User: What surface does this minibinder cover on its target, a y4mF family transcriptional regulator from Nocardia?

Target sequence: MPVSRTVISGFDPAALAAAMDRAGFDVSALVRRSRVGKSTIQHWLGGTRRPQIHQLAKVAEALEVKLSDLIVVAPEARMLSYYRNIRGCTQVDIATAAGLPTSTVSTIERGELLSLTDAVVTKLAAALEISEAEFRDAYRRTQDRPPGTPA

Starting binder: MSAEEELRRAEREARRRARRILAVLERMEESADPEEREEIQAHRESLRDFERAFRRAESEEERQALVIAARFVLEFVREFIEELRRRRRRQ

Structure prediction before any mutation:
Amino acid sequence: MPVSRTVISGFDPAALAAAMDRAGFDVSALVRRSRVGKSTIQHWLGGTRRPQIHQLAKVAEALEVKLSDLIVVAPEARMLSYYRNIRGCTQVDIATAAGLPTSTVSTIERGELLSLTDAVVTKLAAALEISEAEFRDAYRRTQDRPPGTPA
Amino acid sequence: MSAEEELRRAEREARRRARRILAVLERMEESADPEEREEIQAHRESLRDFERAFRRAESEEERQALVIAARFVLEFVREFIEELRRRRRRQ
């Protein structure tokens, strides 16, 4: 399955199941409340399909949980894409908020720039609503990720 | 019966049911066309990943989450098997 920028790294099917159980939702109820299709939700729960952020946001809203309840990543493994995903934003959304080209955001999220200007850090950290220190830490984690590890 | 004993029973039941379903899928795969085979293999892999998660679980909380998840996953695969049987009756 090809990797896509709209596909979420860190989505946890068991976290979704637990959130449904706590809310008292079966799949049918979640379909009705979120307007996300039954096949889609079942494939997410089965781990056979990763959600797109827009659809997962509808499900999180229906279950009255945060996206960070469904996207489970240990603090020391959080890369830049984590902070975007828990806000329910695409790369286009963050690029628009930061006043940067989408391709620049994509390149940064892959850890491919040797250095970042202070201005870029300020703009992106503000758009992601994290500190500049946490932004730089997340960028370093992205750059240092093992080969084959998706950003 | 304690909550811990109930959880362990639910886990054993979920894992037994998963094994029975894997056997059904394996038999159905033998007569599947290429597209059905791909679908069946995806569900088999999902159930094997699930079994590995149970084996790796280190806390009661992790096991409880897996038992809850098992309910939804086994229902999904059961519905898939029913759909395959329905398709085959029409042919």
């Amino acid at each position: 399955m090809p990797v896509s920028r709209t596909v979420i790294s860190g989505f946890d099917p068991a976290a979704l199941a637990a959130a449904m159980d706590r809310a008292g939702f079966d799949v049918s109820a979640l379909v009705r409340r979120s307007r996300v299709g039954k096949s889609t939700i079942q494939h997410w729960l089965g781990g056979t399909r990763r959600p797109q952020i827009h659809q997962l946001a509808k499900v999180a809203e229906a279950l009255e949980v945060k996206l960070s309840d469904l996207i489970v990543v240990a603090p020391e493994a959080r890369m830049l894409s984590y902070y975007r995903n828990i806000r329910g934003c695409t790369q286009v959304d963050i690029a628009t908020a930061a006043g940067l080209p989408t391709s620049t955001v994509s390149t940064i999220e892959r850890g491919e720039l040797l250095s970042l200007t202070d201005a870029v850090v300020t703009k992106l950290a503000a758009a992601l609503e994290i500190s500049e220190a946490e932004f730089r830490d997340a960028y370093r984690r992205t750059q240092d990720r093992p080969p084959g590890t998706p950003a | 019966m304690s909550a811990e004993e109930e959880l362990r029973r639910a886990e054993r039941e979920a894992r037994r049911r998963a094994r029975r379903i894997l056997a059904v899928l394996e038999r159905m795969e033998e007569s599947a066309d290429p597209e059905e085979r791909e679908e069946i293999q995806a569900h088999r892999e999902s159930l094997r990943d699930f079994e590995r998660a149970f084996r790796r679980a280190e806390s009661e909380e992790e096991r409880q989450a897996l038992v809850i998840a098992a309910r939804f996953v086994l229902e999904f695969v059961r519905e898939f098997i029913e759909e395959l049987r329905r398709r085959r009756r029409r042919q």

Reply: It covers a helical patch and the neighboring loops. The binder's third helix lies across target Ala14, Ala17, Met20, Val27 and Leu45, with polar Asp21, Lys38, Gln42 and His43 at the margins. Its second helix meets target Gly46. All structures and effects on binding here are model predictions, untested by any assay. Each variant is compared with the parent, the best design so far.

User: What do p.Ser46Ala and p.Asp49Asn do together in the binder's second helix?

Reply: The pair is computed to be strongly favorable and becomes the parent. Binder Ala46 rests against target Gly46, giving up serine's hydrogen bond to that backbone. Binder Asn49 hydrogen-bonds to the backbone of target Gly46 and Gly47, where aspartate had no steady contact. An amide can donate to backbone carbonyls as a carboxylate cannot, which may help, though neither replacement is tested alone.

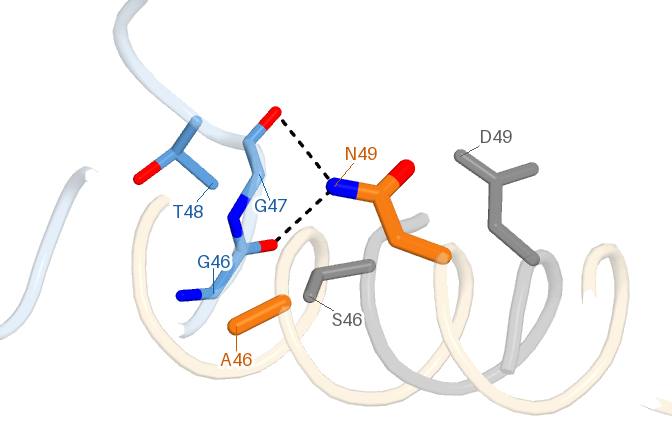
Replacements p.Ser46Ala and p.Asp49Asn beside target Gly46, Gly47 and Thr48, with old side chains gray, new ones orange and target residues blue. Only one of the repeated predictions is pictured each time, with dashes for its possible hydrogen bonds; the discussion ignores those that don't recur across predictions.

User: What about p.Ala46Ser with p.Phe72Arg in the third helix?

Reply: This variant is far inferior by the score. In the parent, binder Ala46 touches target Gly46, and binder Phe72 lies on target Ala17 and Met20. The variant cannot be placed reliably. A charge on that nonpolar patch is plausibly costly, but the serine may contribute too.

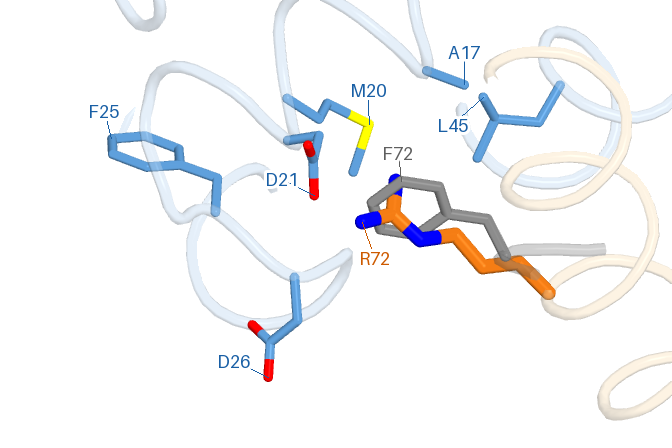
Replacement p.Phe72Arg near target Ala17, Met20 and Leu45.

User: How does p.Val73Phe fare in the third helix?

Reply: It is computed to be strongly unfavorable. Binder Val73 sits against target Leu45, whereas the phenylalanine meets target Gln42 and Gly46 instead. The ring is probably too bulky for the valine's place.

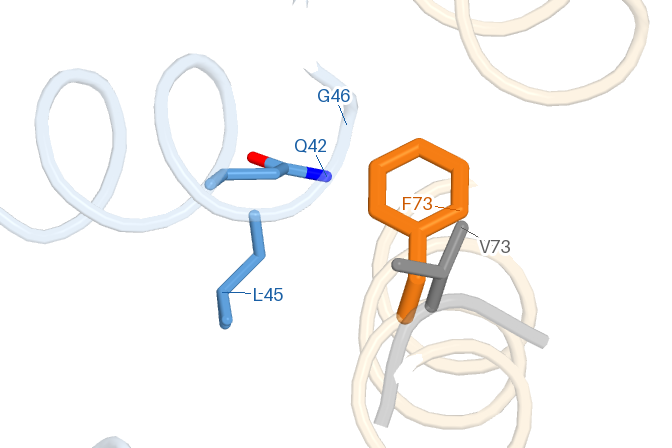
Replacement p.Val73Phe with target Gln42, Leu45 and Gly46.

User: And p.Ala46Val with p.Glu79Val?

Reply: By the score, the result is far inferior. The parent's Ala46 fits against target Gly46 and its Glu79 grazes target Lys38, but the variant has no dependable binding mode. Valine might crowd the glycine, or the lost charge might matter; the two effects cannot be separated.

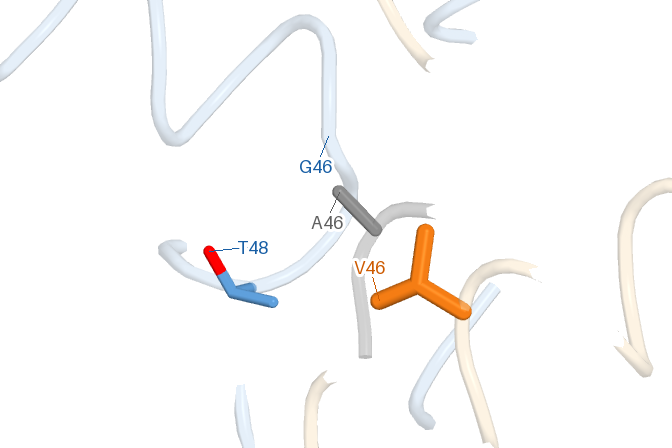
Replacement p.Ala46Val near target Gly46 and Thr48.

User: What happens with p.Ile68Ser and p.Phe76Leu, both in the third helix?

Reply: Together they are computed to be very unfavorable. Binder Ile68 normally covers target Ala17 and Asp21, and binder Phe76 leans on target Gln42. With both side chains reduced, the binder's position becomes uncertain, perhaps because too much packing surface is gone.

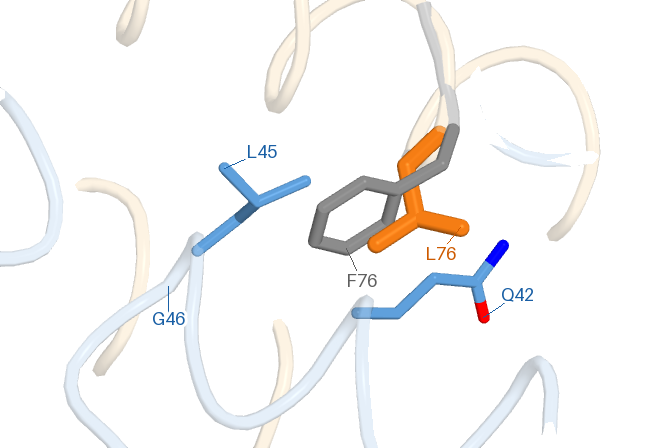
Replacement p.Phe76Leu, with the variant laid onto the parent's pose, near target Gln42, Leu45 and Gly46.

User: What of p.Ala42Thr in the second helix, with p.Glu58Arg in a loop?

Reply: This variant is superior by the score, and both replacements carry forward. Binder Ala42 only brushes target His43 and Thr48, while threonine settles against Thr48. Binder Ala65 also gains contact with target Ala14. Binder position 58 has no steady contact before or after, so the threonine's extra reach is the more visible explanation, though it is not isolated.

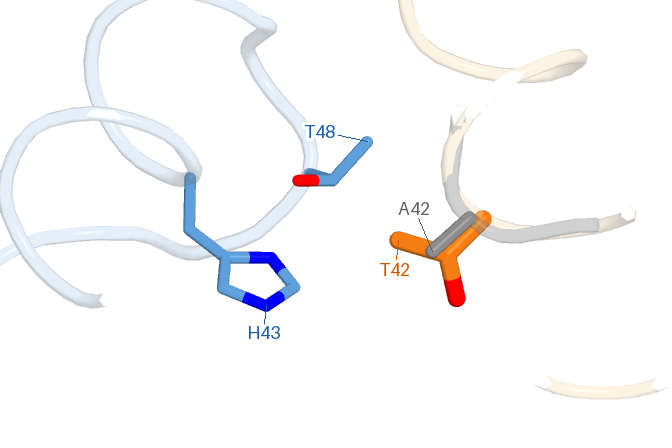
Replacement p.Ala42Thr beside target His43 and Thr48.

User: Suppose p.Thr42Asp is combined with p.Val73Trp?

Reply: That combination is computed to be heavily unfavorable. The aspartate merely skims target His43 and Thr48, losing threonine's packing, and the tryptophan lies on target Gly46 rather than Leu45. This resembles the phenylalanine result at binder position 73, although either replacement could contribute.

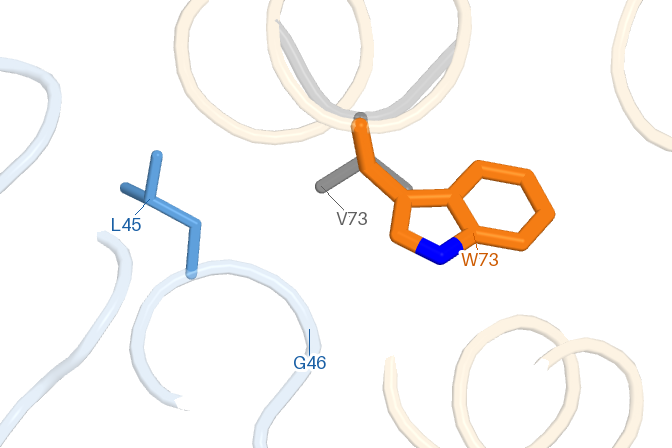
Replacement p.Val73Trp with target Leu45 and Gly46.

User: How does p.Ile68Arg compare?

Reply: It is inferior by the score. Binder Ile68 packs against target Ala17 and Asp21, but arginine hardly reaches Asp21. Binder Ala65 and Val73 lose their contacts too. Gains elsewhere, including a salt bridge from binder Arg71 to target Asp21, apparently fail to make up for the lost nonpolar packing.

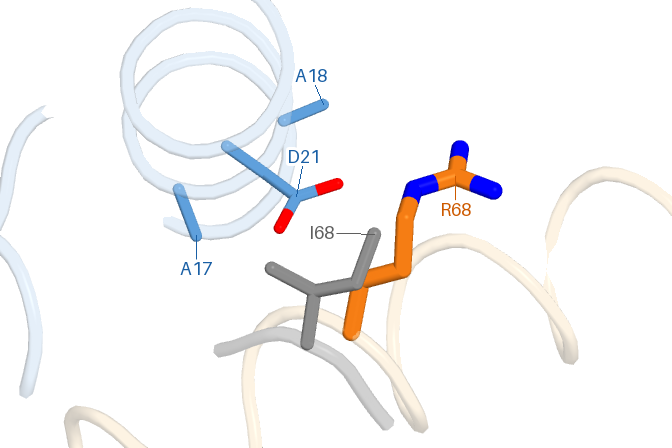
Replacement p.Ile68Arg near target Ala17, Ala18 and Asp21.

User: What do p.Phe72Glu and p.Phe76Pro do?

Reply: Their joint effect is computed to be strongly unfavorable. Binder Phe72 covers target Ala17, Met20 and Leu45; the glutamate instead touches target Val27 and hydrogen-bonds to Gln42. Proline keeps binder position 76 against target Gln42, but the binder shifts, and its Ile68 leaves target Ala17. Both the exposed nonpolar patch and proline's tendency to disrupt helices could be responsible.

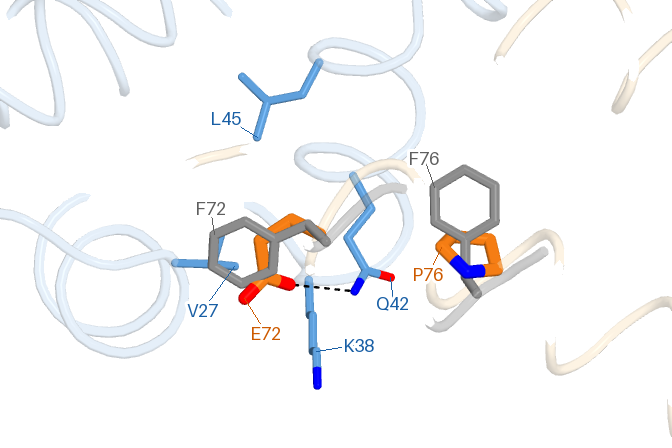
Replacements p.Phe72Glu and p.Phe76Pro, with the parent laid onto the new pose, near target Val27, Lys38, Gln42 and Leu45.

User: And p.Phe72Tyr?

Reply: It is about level by the score, so the parent stays. Tyrosine keeps the ring's contacts with target Ala17, Met20 and Leu45, adds Val27, and hydrogen-bonds to the backbone of target Phe25. The aromatic ring seems to be what counts, since the added hydrogen bond brings no clear predicted gain.

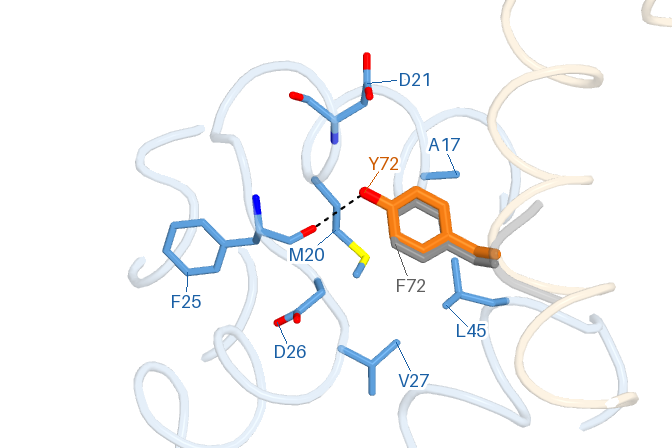
Replacement p.Phe72Tyr among target Ala17, Met20, Phe25, Val27 and Leu45.

User: What about p.Leu66Gln in the third helix?

Reply: This replacement is computed to be roughly neutral and is not kept. Binder Leu66 rests on target Ala14, which glutamine only grazes, and binder Ala65 loses its contact there too. That packing appears to contribute little.

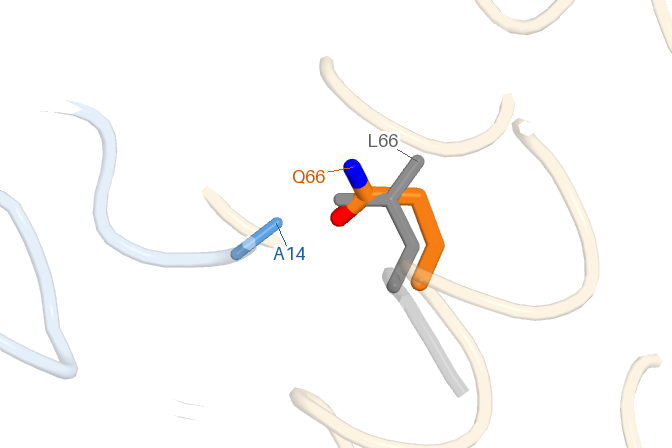
Replacement p.Leu66Gln beside target Ala14.

User: How do p.Asn49His and p.Val73Met fare together?

Reply: They leave the variant far inferior by the score. The parent's Asn49 bonds to the backbone of target Gly46 and Gly47, and its Val73 touches target Leu45, but the variant finds no reliable placement. Histidine may not reproduce the amide's geometry, and methionine may fit poorly.

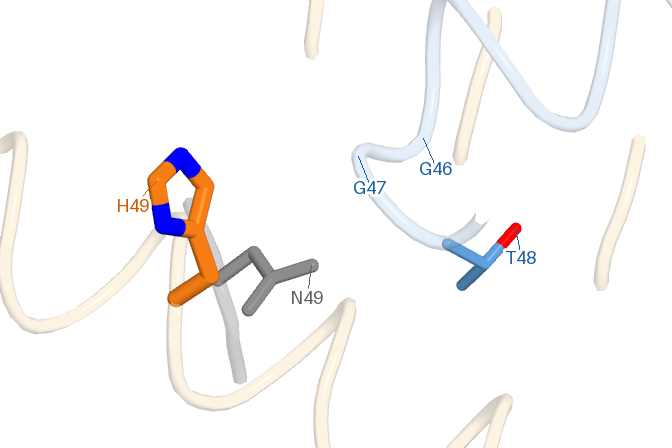
Replacement p.Asn49His near target Gly46, Gly47 and Thr48.

User: And p.Ala65Pro with p.Val73Met?

Reply: This pair is computed to be unfavorable. Proline retains alanine's contact with target Ala14, while methionine loses valine's hold on target Leu45 and finds no steady partner. Proline could also strain the third helix. Methionine evidently permits a placement here, hinting that histidine contributes to the previous variant's larger drop.

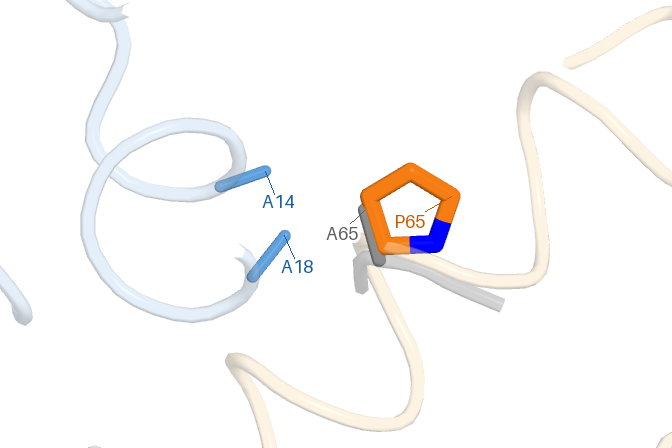
Replacement p.Ala65Pro near target Ala14 and Ala18.

User: What does p.Ala69Leu do in the third helix?

Reply: It is superior by the score and becomes the parent. Binder Ala69 reaches only target Ala14, whereas leucine spans Pro13, Ala14, Ala17 and Leu45, probably filling spare nonpolar space. Binder Phe72 gains target Val27, binder Phe76 gains target His43, and binder Glu79 hydrogen-bonds to target Gln42. Binder Val73 loses target Leu45, so that contact seems dispensable here.

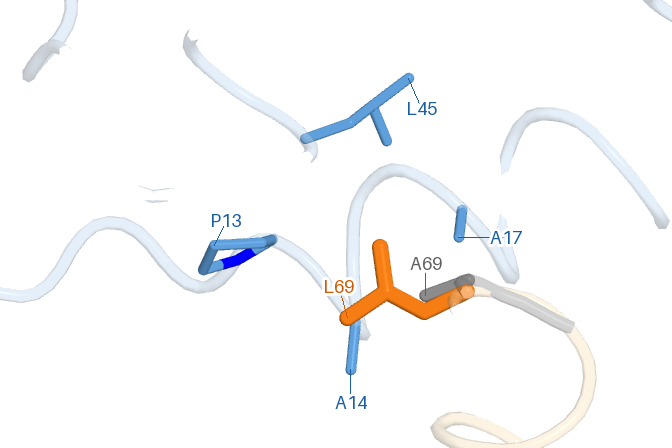
Replacement p.Ala69Leu among target Pro13, Ala14, Ala17 and Leu45.

User: And p.Thr42His?

Reply: The score is essentially unchanged, and threonine stays. Histidine makes only glancing contact with target Thr48, where threonine packs. Binder Val73 regains target Leu45, while the contacts just gained by binder Phe72, Phe76 and Glu79 disappear. These shifts do not clearly explain the tie.

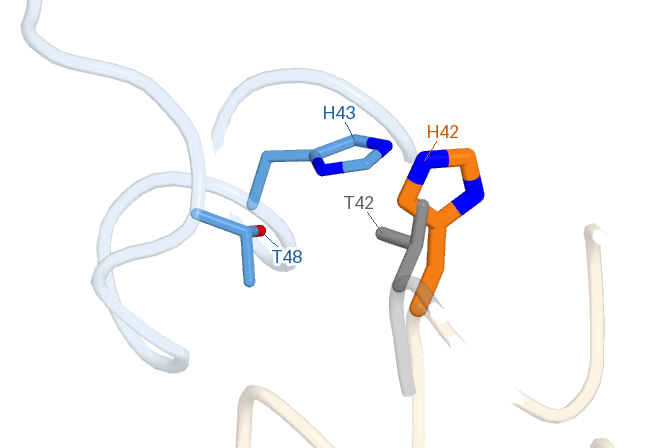
Replacement p.Thr42His beside target His43 and Thr48.

User: Which design ranks highest overall?

Reply: The one carrying p.Ala42Thr, p.Ser46Ala, p.Asp49Asn, p.Glu58Arg and p.Ala69Leu. It is far superior to the start by the score, and its interface is predicted with confidence.

Final binder: MSAEEELRRAEREARRRARRILAVLERMEESADPEEREEIQTHREALRNFERAFRRARSEEERQALVILARFVLEFVREFIEELRRRRRRQ

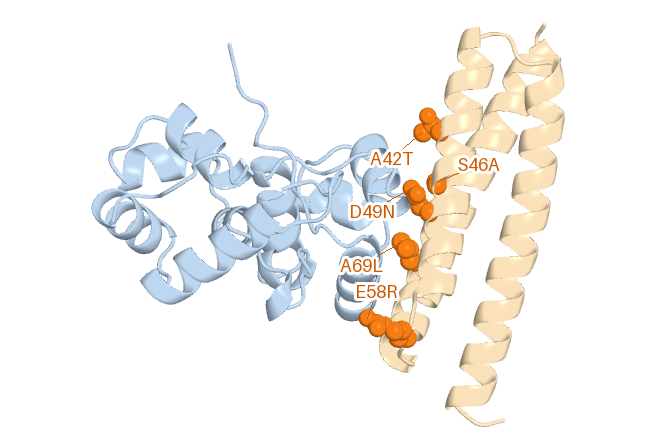
The final complex, with the target pale blue, the binder pale orange and side chains that differ from the start as orange spheres.

User: So what does this target want from a binder?

Reply: The predictions favor a nonpolar core on the binder's third helix: Ile68 over target Ala17, Ala18 and Asp21, Leu69 between target Pro13, Ala14 and Leu45, and phenylalanine or tyrosine at 72 over target Met20 and Val27. At the edge, binder Phe76 lies on target Gln42 and His43, and binder Glu79 pairs with target Lys38, though neither is tested alone.

On the second helix, they favor small Ala46 against target Gly46 together with Asn49 bonding to the backbone of target Gly46 and Gly47. Binder Thr42 and Glu45 rest on target Thr48, with histidine tolerated at binder position 42, as is glutamine at 66 on the third helix.

They argue against arginine at binder position 68 and bulky side chains at 73. Less certainly, because these come only in paired replacements, they discourage charge at 72 and proline in the third helix.